User: An aspartate on a helix of this Sphingomonadales flagellin forms a salt bridge with the starting nanobody, right beside a hydrophobic patch. These are the sequences.

Target: MLAFTDPREAYRRSEIEARIQGIGDPGELVRICIEQVVGGLGLALITNKRPDPAARSKALSRALSALIALEMGVDQSAPLAPALMQLYGAAKRSILDSVISFDSEMLGRVRADFVEIGRTLKNA

Starting nanobody: QVQLQESGGGLVQPGGSLRLSCAASGTTTGLLGMGWYRQAPGKERELVASILLRDITNYAESVEGRFTISRDNVKNTLYLQMNSLKPEDTAMYYCRDEITLSWGQGTQVTVSS

The predicted pose of the binder on its target:
């Protein structure tokens, strides 16, 4: 039942899995997932200059997997939970739409939001 | 550390309006994730409104349609516009940075005839 997946199971991709195994702090897991969203979208956006459908698909899949993990890890009792669910859901929809029809401007805006979140978490 | 300073509270008649401000300084998070809370005498502190990023907002049912949370990134200030105030809105109001979990000192709102 995919709707009740442990966030660690969602991170079983080789790169994410190696980082998770070295972490004991749930806050670092969130930061790693944010980095994976930013990185995956960045790699996908590079394909505007050098078309590579396989690299684009892999990059989008990486970002999507990280978003799924972030969404599943949201503490539903936290004050920002509804806002986080809205943010993550919109980002997932944007990635899925871009699989059908790649929209670099939309994905750039999504990436910028997650860059801002990542920057904020480092400064906190 | 972020420092939060609320202002704009006061005494107002039922049906009136107030605008609360929360000025952020110090090591700020750019108001990425913020909340307004209130605590009436003898009650637990409760979330009134929250905002994430530019405009992802959420409200308690008791204030929806009457209160509006917003922010001004240039002024580094969070706002709570409170309209159609009722006696049950009387409380100490606090802003909170939901990323750093930092609280302001609070500003009193009293709605009384």
């Amino acid at each position: 039942m995919l709707a009740f997946t442990d966030p660690r199971e969602a991170y079983r991709r080789s790169e994410i899995e190696a980082r998770i195994q070295g972490i004991g702090d749930p806050g670092e897991l969130v930061r790693i997932c944010i980095e994976q969203v930013v990185g995956g979208l960045g790699l996908a956006l590079i394909t505007n200059k050098r078309p590579d459908p396989a690299a684009r698909s892999k990059a989008l899949s990486r970002a999507l997997s990280a978003l799924i993990a972030l969404e599943m890890g949201v503490d539903q009792s936290a004050p920002l939970a509804p806002a986080l669910m809205q943010l993550y859901g919109a980002a997932k929809r944007s990635i899925l739409d871009s699989v059908i029809s790649f929209d670099s401007e939309m994905l750039g805006r999504v990436r910028a939001d997650f860059v801002e979140i990542g920057r904020t978490l480092k400064n906190a | 550390q972020v420092q939060l300073q609320e202002s704009g509270g006061g005494l107002v008649q039922p049906g009136g309006s107030l605008r609360l401000s929360c000025a952020a300084s110090g090591t700020t998070t750019g108001l990425l994730g913020m909340g307004w809370y209130r605590q009436a005498p003898g009650k637990e502190r409760e979330l009134v409104a929250s905002i994430l990023l530019r405009d992802i907002t959420n409200y308690a049912e008791s204030v929806e349609g009457r209160f509006t949370i917003s922010r001004d990134n240039v002024k580094n200030t969070l706002y709570l516009q409170m309209n159609s105030l009722k006696p049950e809105d009387t409380a100490m109001y606090y802003c909170r940075d939901e990323i750093t979990l930092s609280w302001g000192q609070g500003t009193q709102v009293t709605v009384s005839s």

How should I read the comparisons?

Model: All structures and effects here come from computation, with nothing measured experimentally. Each design is compared with the template, the best design so far. Numbering runs sequentially along each chain, without an antibody scheme. Edits are always in the nanobody, and the residues they contact belong to flagellin.

User: What does p.Asn58Gly + p.Glu98Ile do? Asn58 in CDR2 rests on Pro82, and Glu98 in CDR3 on Pro79 and Leu80.

Model: The design ranks far lower, and no reliable binding mode emerges. Glycine gives up the side chain covering Pro82, while isoleucine branches close to the backbone and may fit poorly. Either could be responsible.

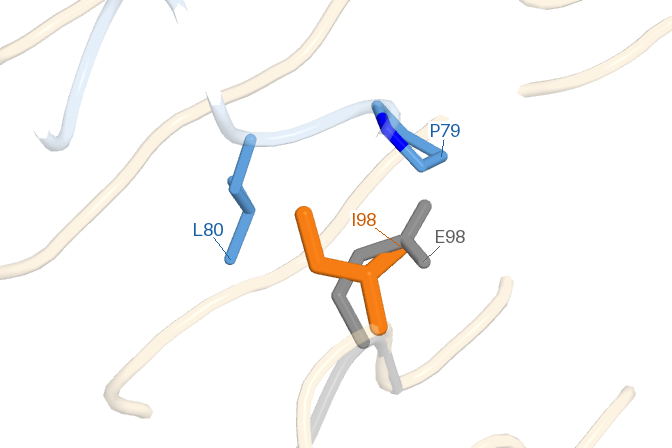
The p.Glu98Ile edit overlaid on the template's pose near Pro79 and Leu80, with the old side chain gray, the new one orange and target residues blue. Here and below, any dashes link polar atoms that lie close in one sampled model; the description keeps to bonds found in a majority of the models.

User: And p.Thr29Ser + p.Leu53Gly? Thr29 in CDR1 contacts Thr120, and Leu53 in CDR2 lies against Leu87, Asp113 and Ile117.

Model: The calculation strongly disfavors it and cannot place the nanobody with confidence. Serine drops just a methyl group, so the likelier cost is stripping a whole leucine from a largely hydrophobic surface.

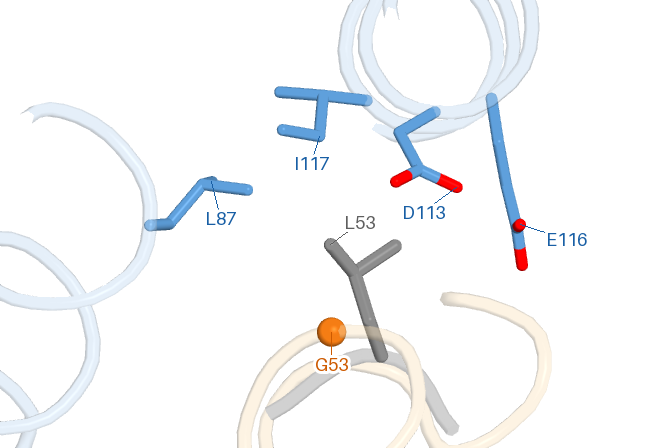
The p.Leu53Gly edit on the template's pose, beside Leu87, Asp113, Glu116 and Ile117.

User: What about p.Gly33Tyr + p.Arg54Asn? Gly33 in CDR1 grazes Leu80, and Arg54 in CDR2 makes the salt bridge to Asp113.

Model: Predicted affinity falls sharply, with no dependable pose. Asparagine cannot form the salt bridge, and tyrosine adds a ring where there may be no room. Their effects cannot be separated here.

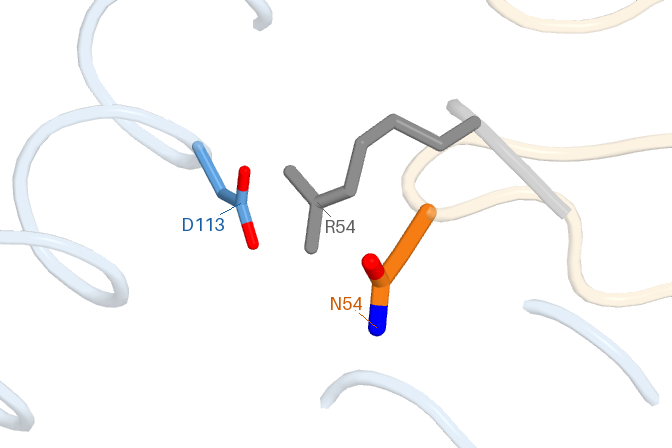
The p.Arg54Asn edit on the template's pose, with Asp113.

User: How does p.Thr29Gly + p.Ser50Gly fare? Thr29 sits on Thr120, while Ser50 in CDR2 lightly touches Pro79 and Leu80.

Model: It is predicted to bind much more weakly. The nanobody shifts, leaving Gly29 skimming Glu116 and Thr120, and Gly50 skimming Leu80. Its Leu47 gains Leu80 and its Asn58 hydrogen-bonds to the Pro79 backbone, but Leu32 loses Thr120, Leu52 loses Leu87 and Glu98 loses Pro79. Arg54 also approaches the target's like-charged Arg109. The glycines may loosen the loops that position these side chains.

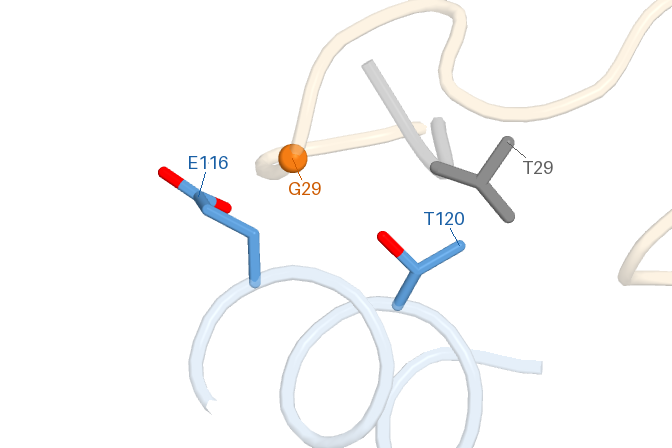
The p.Thr29Gly edit near Glu116 and Thr120, with the template laid onto the new pose.

User: And p.Arg54Lys + p.Ile99Phe? Arg54 pairs with Asp113, and Ile99 in CDR3 contacts Thr120.

Model: This design ranks far higher and becomes the template. Lys54 makes no lasting contact, so the salt bridge is dispensable in this combination. Phe99 spreads across Ile117, Thr120 and Leu121. Its ring plausibly covers hydrophobic surface that isoleucine cannot reach, although neither edit is isolated.

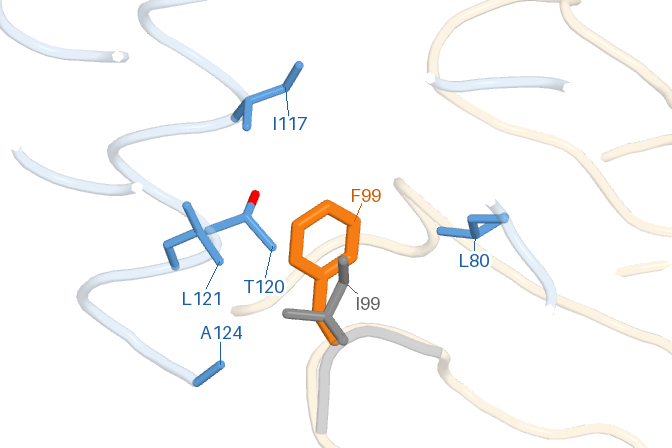
The p.Ile99Phe edit among Leu80, Ile117, Thr120, Leu121 and Ala124.

User: What happens with p.Thr28Ser + p.Gly33Tyr? In this template, CDR1's Thr28 hydrogen-bonds to Asn123, and Gly33 just brushes Leu80.

Model: The pair is predicted to destabilize the complex greatly, and the pose is uncertain. Serine keeps a hydroxyl, so suspicion falls on tyrosine, which both this design and an earlier poorly ranked one place close to Leu80.

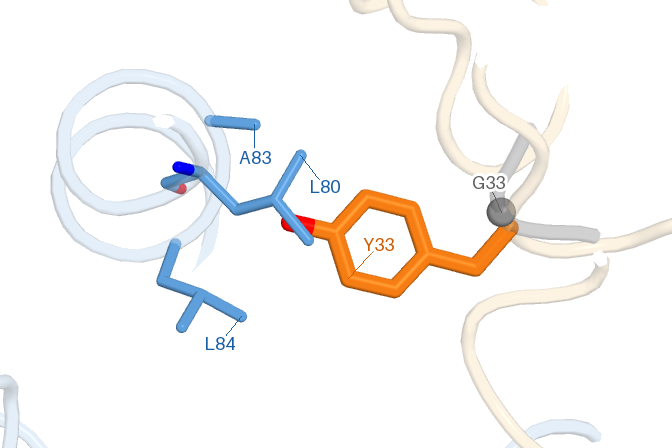
The p.Gly33Tyr edit beside Leu80, Ala83 and Leu84.

User: How about p.Glu98Leu + p.Thr100Arg, both in CDR3? Glu98 lies on Pro79 and Leu80, and Thr100 on Ala124.

Model: It ranks lower. Leu98 keeps the same partners, while Arg100 leaves Ala124 and only grazes Thr120. Phe99 gains Leu80, but the framework's Tyr37 loses Pro79. A long, charged arginine may suit the small alanine less well than threonine does, and leucine adds no new partner to compensate.

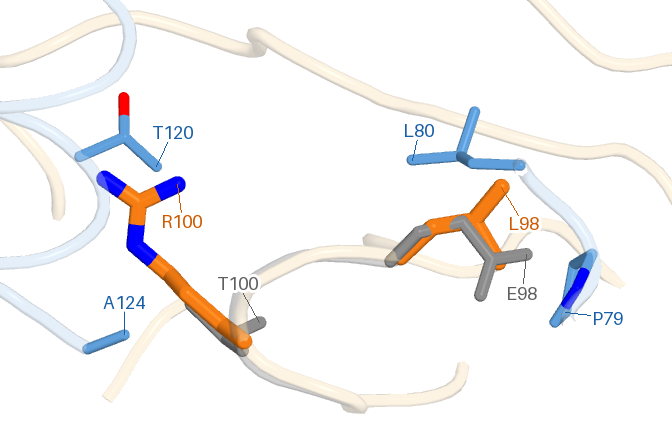
The p.Glu98Leu + p.Thr100Arg edits with Pro79, Leu80, Thr120 and Ala124.

User: And p.Ile51Tyr + p.Leu53Tyr in CDR2? Ile51 has slight contact with Leu80, and Leu53 nestles against Leu87, Asp113 and Ile117.

Model: Predicted affinity drops steeply, and no convincing complex forms. Tyrosine may be too bulky for Leu53's niche. Position 51 usually faces into a nanobody's own core, so a ring there could also distort the loop.

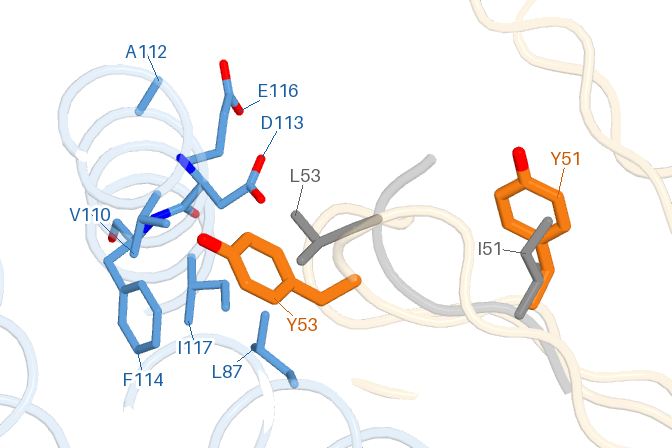
The p.Ile51Tyr + p.Leu53Tyr edits on the template's pose, near Leu87, Asp113, Phe114, Glu116 and Ile117.

User: What of p.Leu52Phe + p.Leu53Val? Leu52 covers Ala83, Leu84 and Leu87, next to Leu53 on Leu87, Asp113 and Ile117.

Model: The calculation heavily disfavors this design, leaving its placement unresolved. Both replacements are hydrophobic, which suggests that shape matters too: phenylalanine may crowd the helix, and valine may fall short of it.

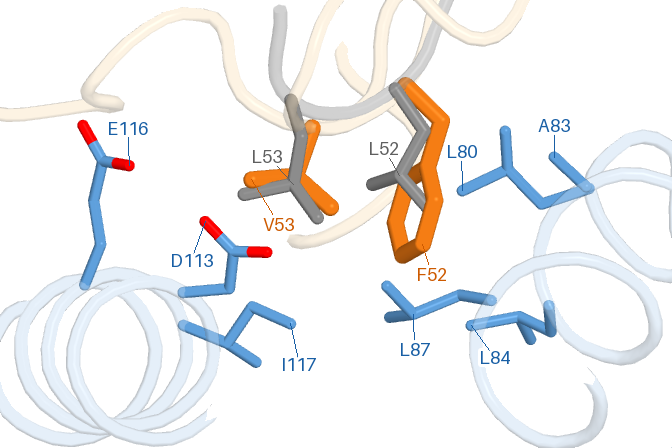
The p.Leu52Phe + p.Leu53Val edits facing Ala83, Leu84, Leu87, Asp113 and Ile117.

User: And p.Leu52Met + p.Phe99Ile? Leu52 rests on Ala83, Leu84 and Leu87, and Phe99 on Ile117, Thr120 and Leu121.

Model: Much weaker binding is predicted, without a trustworthy pose. Restoring isoleucine probably uncovers the surface beneath the ring, and flexible methionine may fill Leu52's place less snugly.

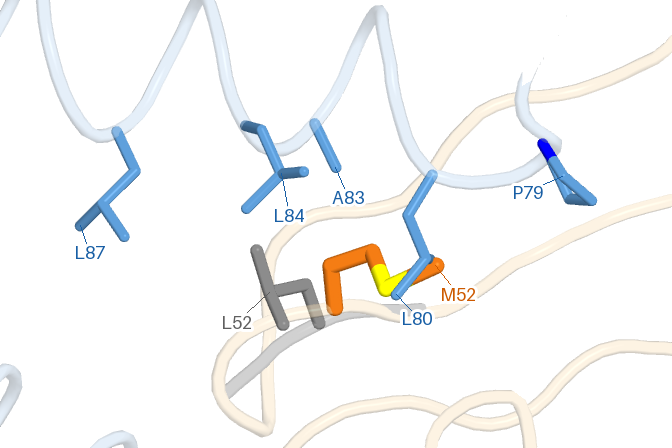
The p.Leu52Met edit on the template's pose, near Leu80, Ala83, Leu84 and Leu87.

User: What does p.Leu32Phe + p.Leu53Met give? Leu32 in CDR1 contacts Glu116, Ile117 and Thr120, and Leu53 contacts Leu87, Asp113 and Ile117.

Model: It ranks far below the template. Phe32 keeps Glu116 and Thr120 but loses Ile117, while Met53 retains leucine's partners and adds Glu116. Such modest changes do not explain the size of the drop, though a ring may be a poor match for the polar Glu116 and Thr120.

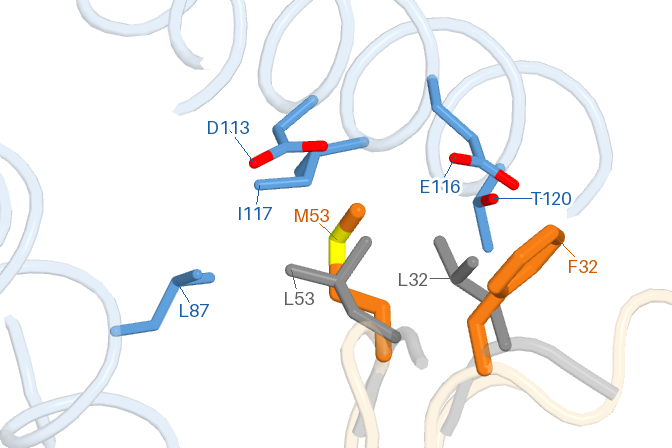
The p.Leu32Phe + p.Leu53Met edits with Leu87, Asp113, Glu116, Ile117 and Thr120.

User: And p.Phe99Ile + p.Leu101Asp? Phe99 lies across Ile117, Thr120 and Leu121, whereas Leu101 in CDR3 has no consistent partner.

Model: Predicted affinity falls. CDR3 now meets another part of flagellin: Ile99 contacts Ile16 and Ile20, and Asp101 forms a salt bridge with Arg19. The nanobody's Leu53 and Arg71 engage Glu116, the latter through a salt bridge, while Tyr37 loses Pro79. The new charge pairs apparently fail to make up for the lost aromatic packing.

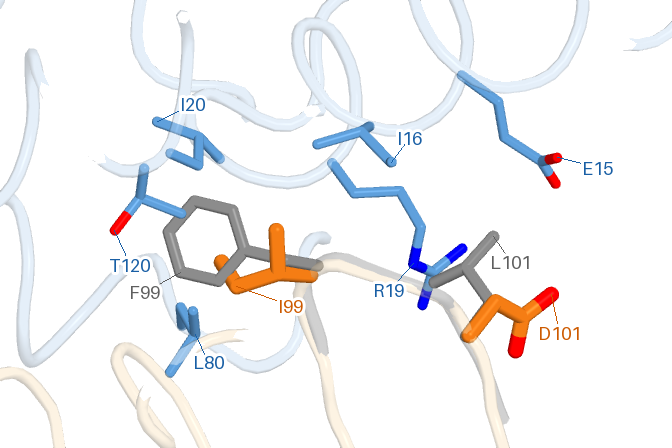
The p.Phe99Ile + p.Leu101Asp edits with Ile16, Arg19, Ile20 and Thr120, the template laid onto the new pose.

User: How does p.Leu53Ala + p.Phe99Ile do? Leu53 touches Leu87, Asp113 and Ile117, and Phe99 touches Ile117, Thr120 and Leu121.

Model: It is predicted to destabilize the complex severely, and no binding mode is well supported. Both edits shrink side chains that meet Ile117, probably leaving that hydrophobic stretch poorly covered.

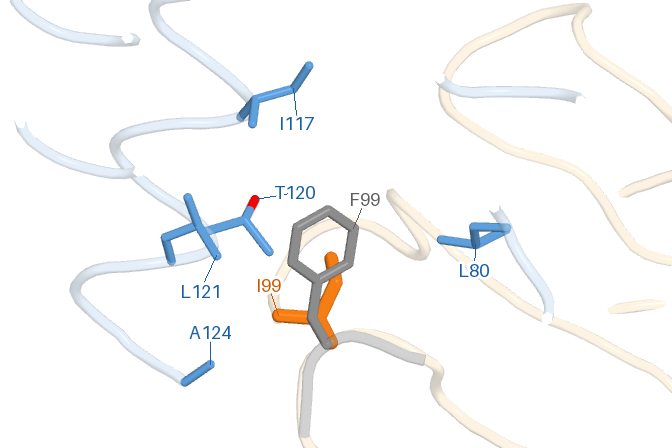
The p.Phe99Ile edit on the template's pose, among Leu80, Ile117, Thr120, Leu121 and Ala124.

User: What about p.Leu32Asn + p.Thr57Ala? Leu32 leans on Glu116, Ile117 and Thr120, and Thr57 in CDR2 makes no stable contact.

Model: This design is predicted to bind more tightly, and it takes over as the template. Asn32 hydrogen-bonds to Glu116 and Thr120 while still resting against Thr120. Ala57 just brushes Gln86, and Tyr37 loses Pro79. The amide seems the likelier source of the gain, since it satisfies polar groups that leucine can only cover, but a contribution from alanine remains possible.

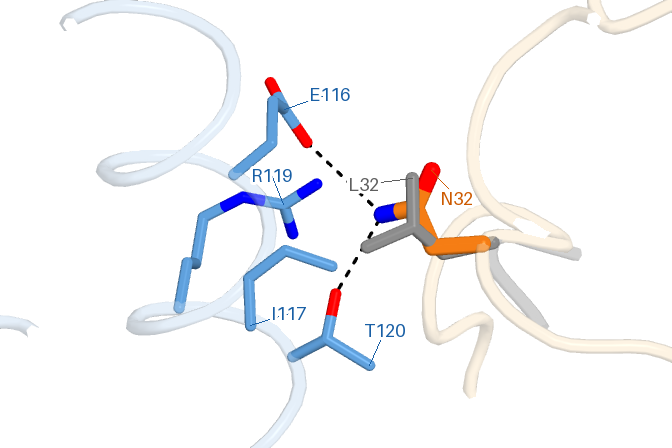
The p.Leu32Asn edit beside Glu116, Ile117, Arg119 and Thr120.

User: And p.Asn32Met + p.Asn58Phe? Asn32 hydrogen-bonds to Glu116 and Thr120, while Asn58 rests on Pro82 and here also hydrogen-bonds to Gln86.

Model: The calculation disfavors it by a wide margin. Met32 still touches Glu116 and Thr120, and Phe58 still touches Pro82, but the hydrogen bonds at both positions disappear. Thr100 also loses Ala124. Nonpolar contact alone seems a poor substitute at these polar edges.

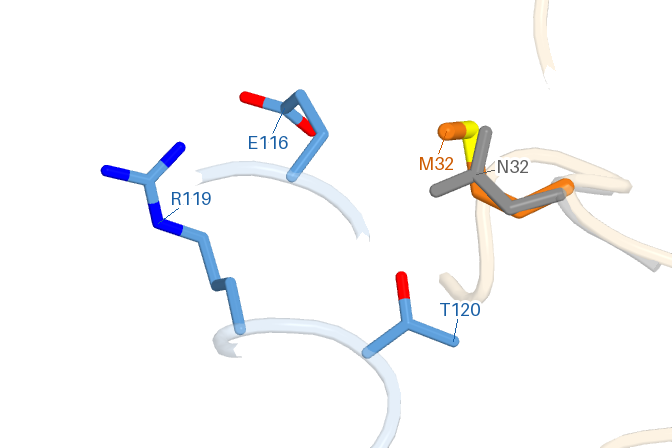
The p.Asn32Met edit with Glu116, Arg119 and Thr120.

User: What follows from p.Gly33Gln + p.Leu52Phe? Gly33 skims Leu80, and Leu52 sits on Ala83, Leu84 and Leu87.

Model: The design ranks much lower and has no dependable pose. Both edits add bulk near the same target helix, so crowding is a reasonable inference, in line with the earlier enlargements at these positions.

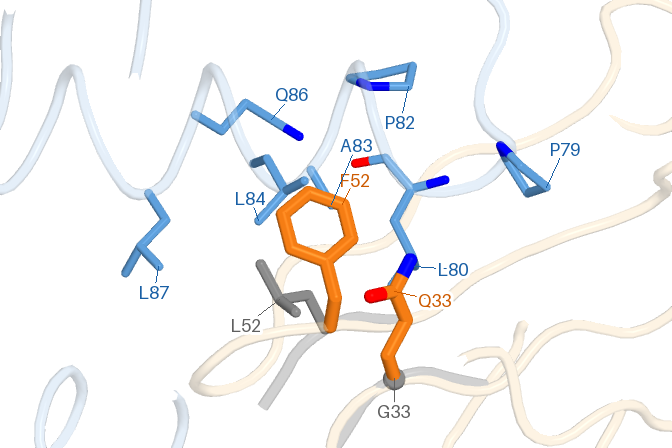
The p.Gly33Gln + p.Leu52Phe edits on the template's pose, near Leu80, Ala83, Leu84 and Leu87.

User: And p.Gly33Asn + p.Met34Leu? Both CDR1 residues only graze Leu80.

Model: Predicted affinity falls a long way, and the nanobody's position is uncertain. Even asparagine may be too large for position 33, or the loop may need a backbone shape that glycine allows. Met34 typically points into the nanobody's core, so replacing it could also disturb the loop.

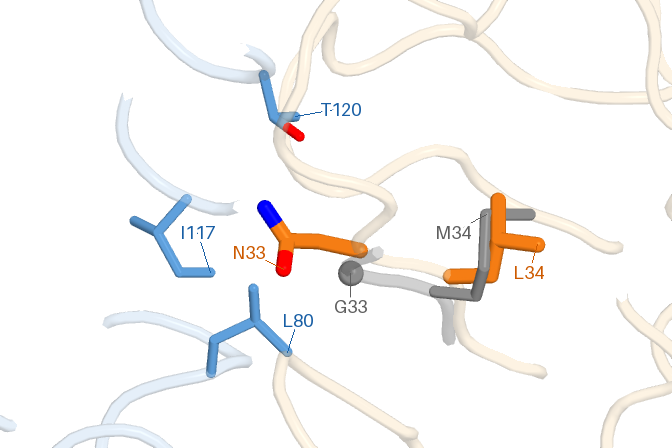
The p.Gly33Asn + p.Met34Leu edits on the template's pose, with Leu80, Ile117 and Thr120.

User: Which design comes out best overall?

Model: The one carrying p.Leu32Asn + p.Arg54Lys + p.Thr57Ala + p.Ile99Phe. It ranks far higher than the start, and its interface is modelled with confidence.

Its sequence: QVQLQESGGGLVQPGGSLRLSCAASGTTTGLNGMGWYRQAPGKERELVASILLKDIANYAESVEGRFTISRDNVKNTLYLQMNSLKPEDTAMYYCRDEFTLSWGQGTQVTVSS

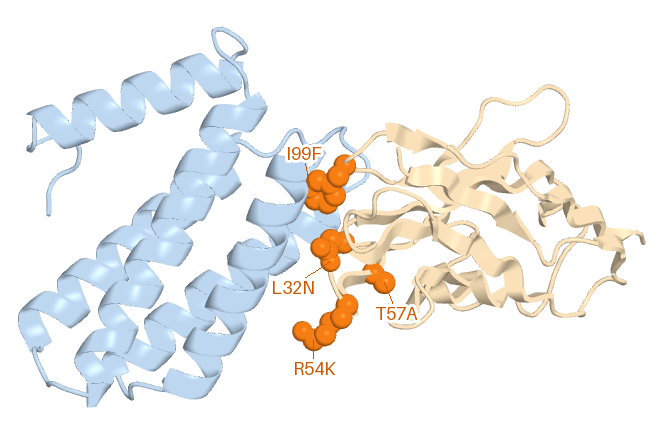
The whole final complex, with flagellin pale blue, the nanobody pale orange and the side chains that differ from the start as orange spheres.

User: So what does this target want from a binder?

Model: The predictions favor close hydrophobic packing across two helical stretches, with hydrogen bonds at the edges. Because edits come in pairs, individual preferences are inferences.

At the center, they favor the nanobody's Leu52 on the target's Ala83, Leu84 and Leu87, its Leu53 between Leu87 and Ile117, and an aromatic Phe99 over Leu80, Thr120 and Leu121. Its Ile56 adds cover on Ala83, Gln86 and Leu87.

At the edges, they favor small amides: Asn32 for the target's Glu116 and Thr120, and Asn58 for Pro82 and Gln86. The nanobody's Thr29 makes a backbone hydrogen bond to Thr120, Leu47 and Glu98 rest on Pro79, and Thr100 meets Ala124. A salt bridge to Asp113 appears optional.

The predictions argue against giving Gly33 a side chain, reshaping either CDR2 leucine, shrinking Phe99, introducing glycines at contact positions, or replacing the edge asparagines with large nonpolar residues.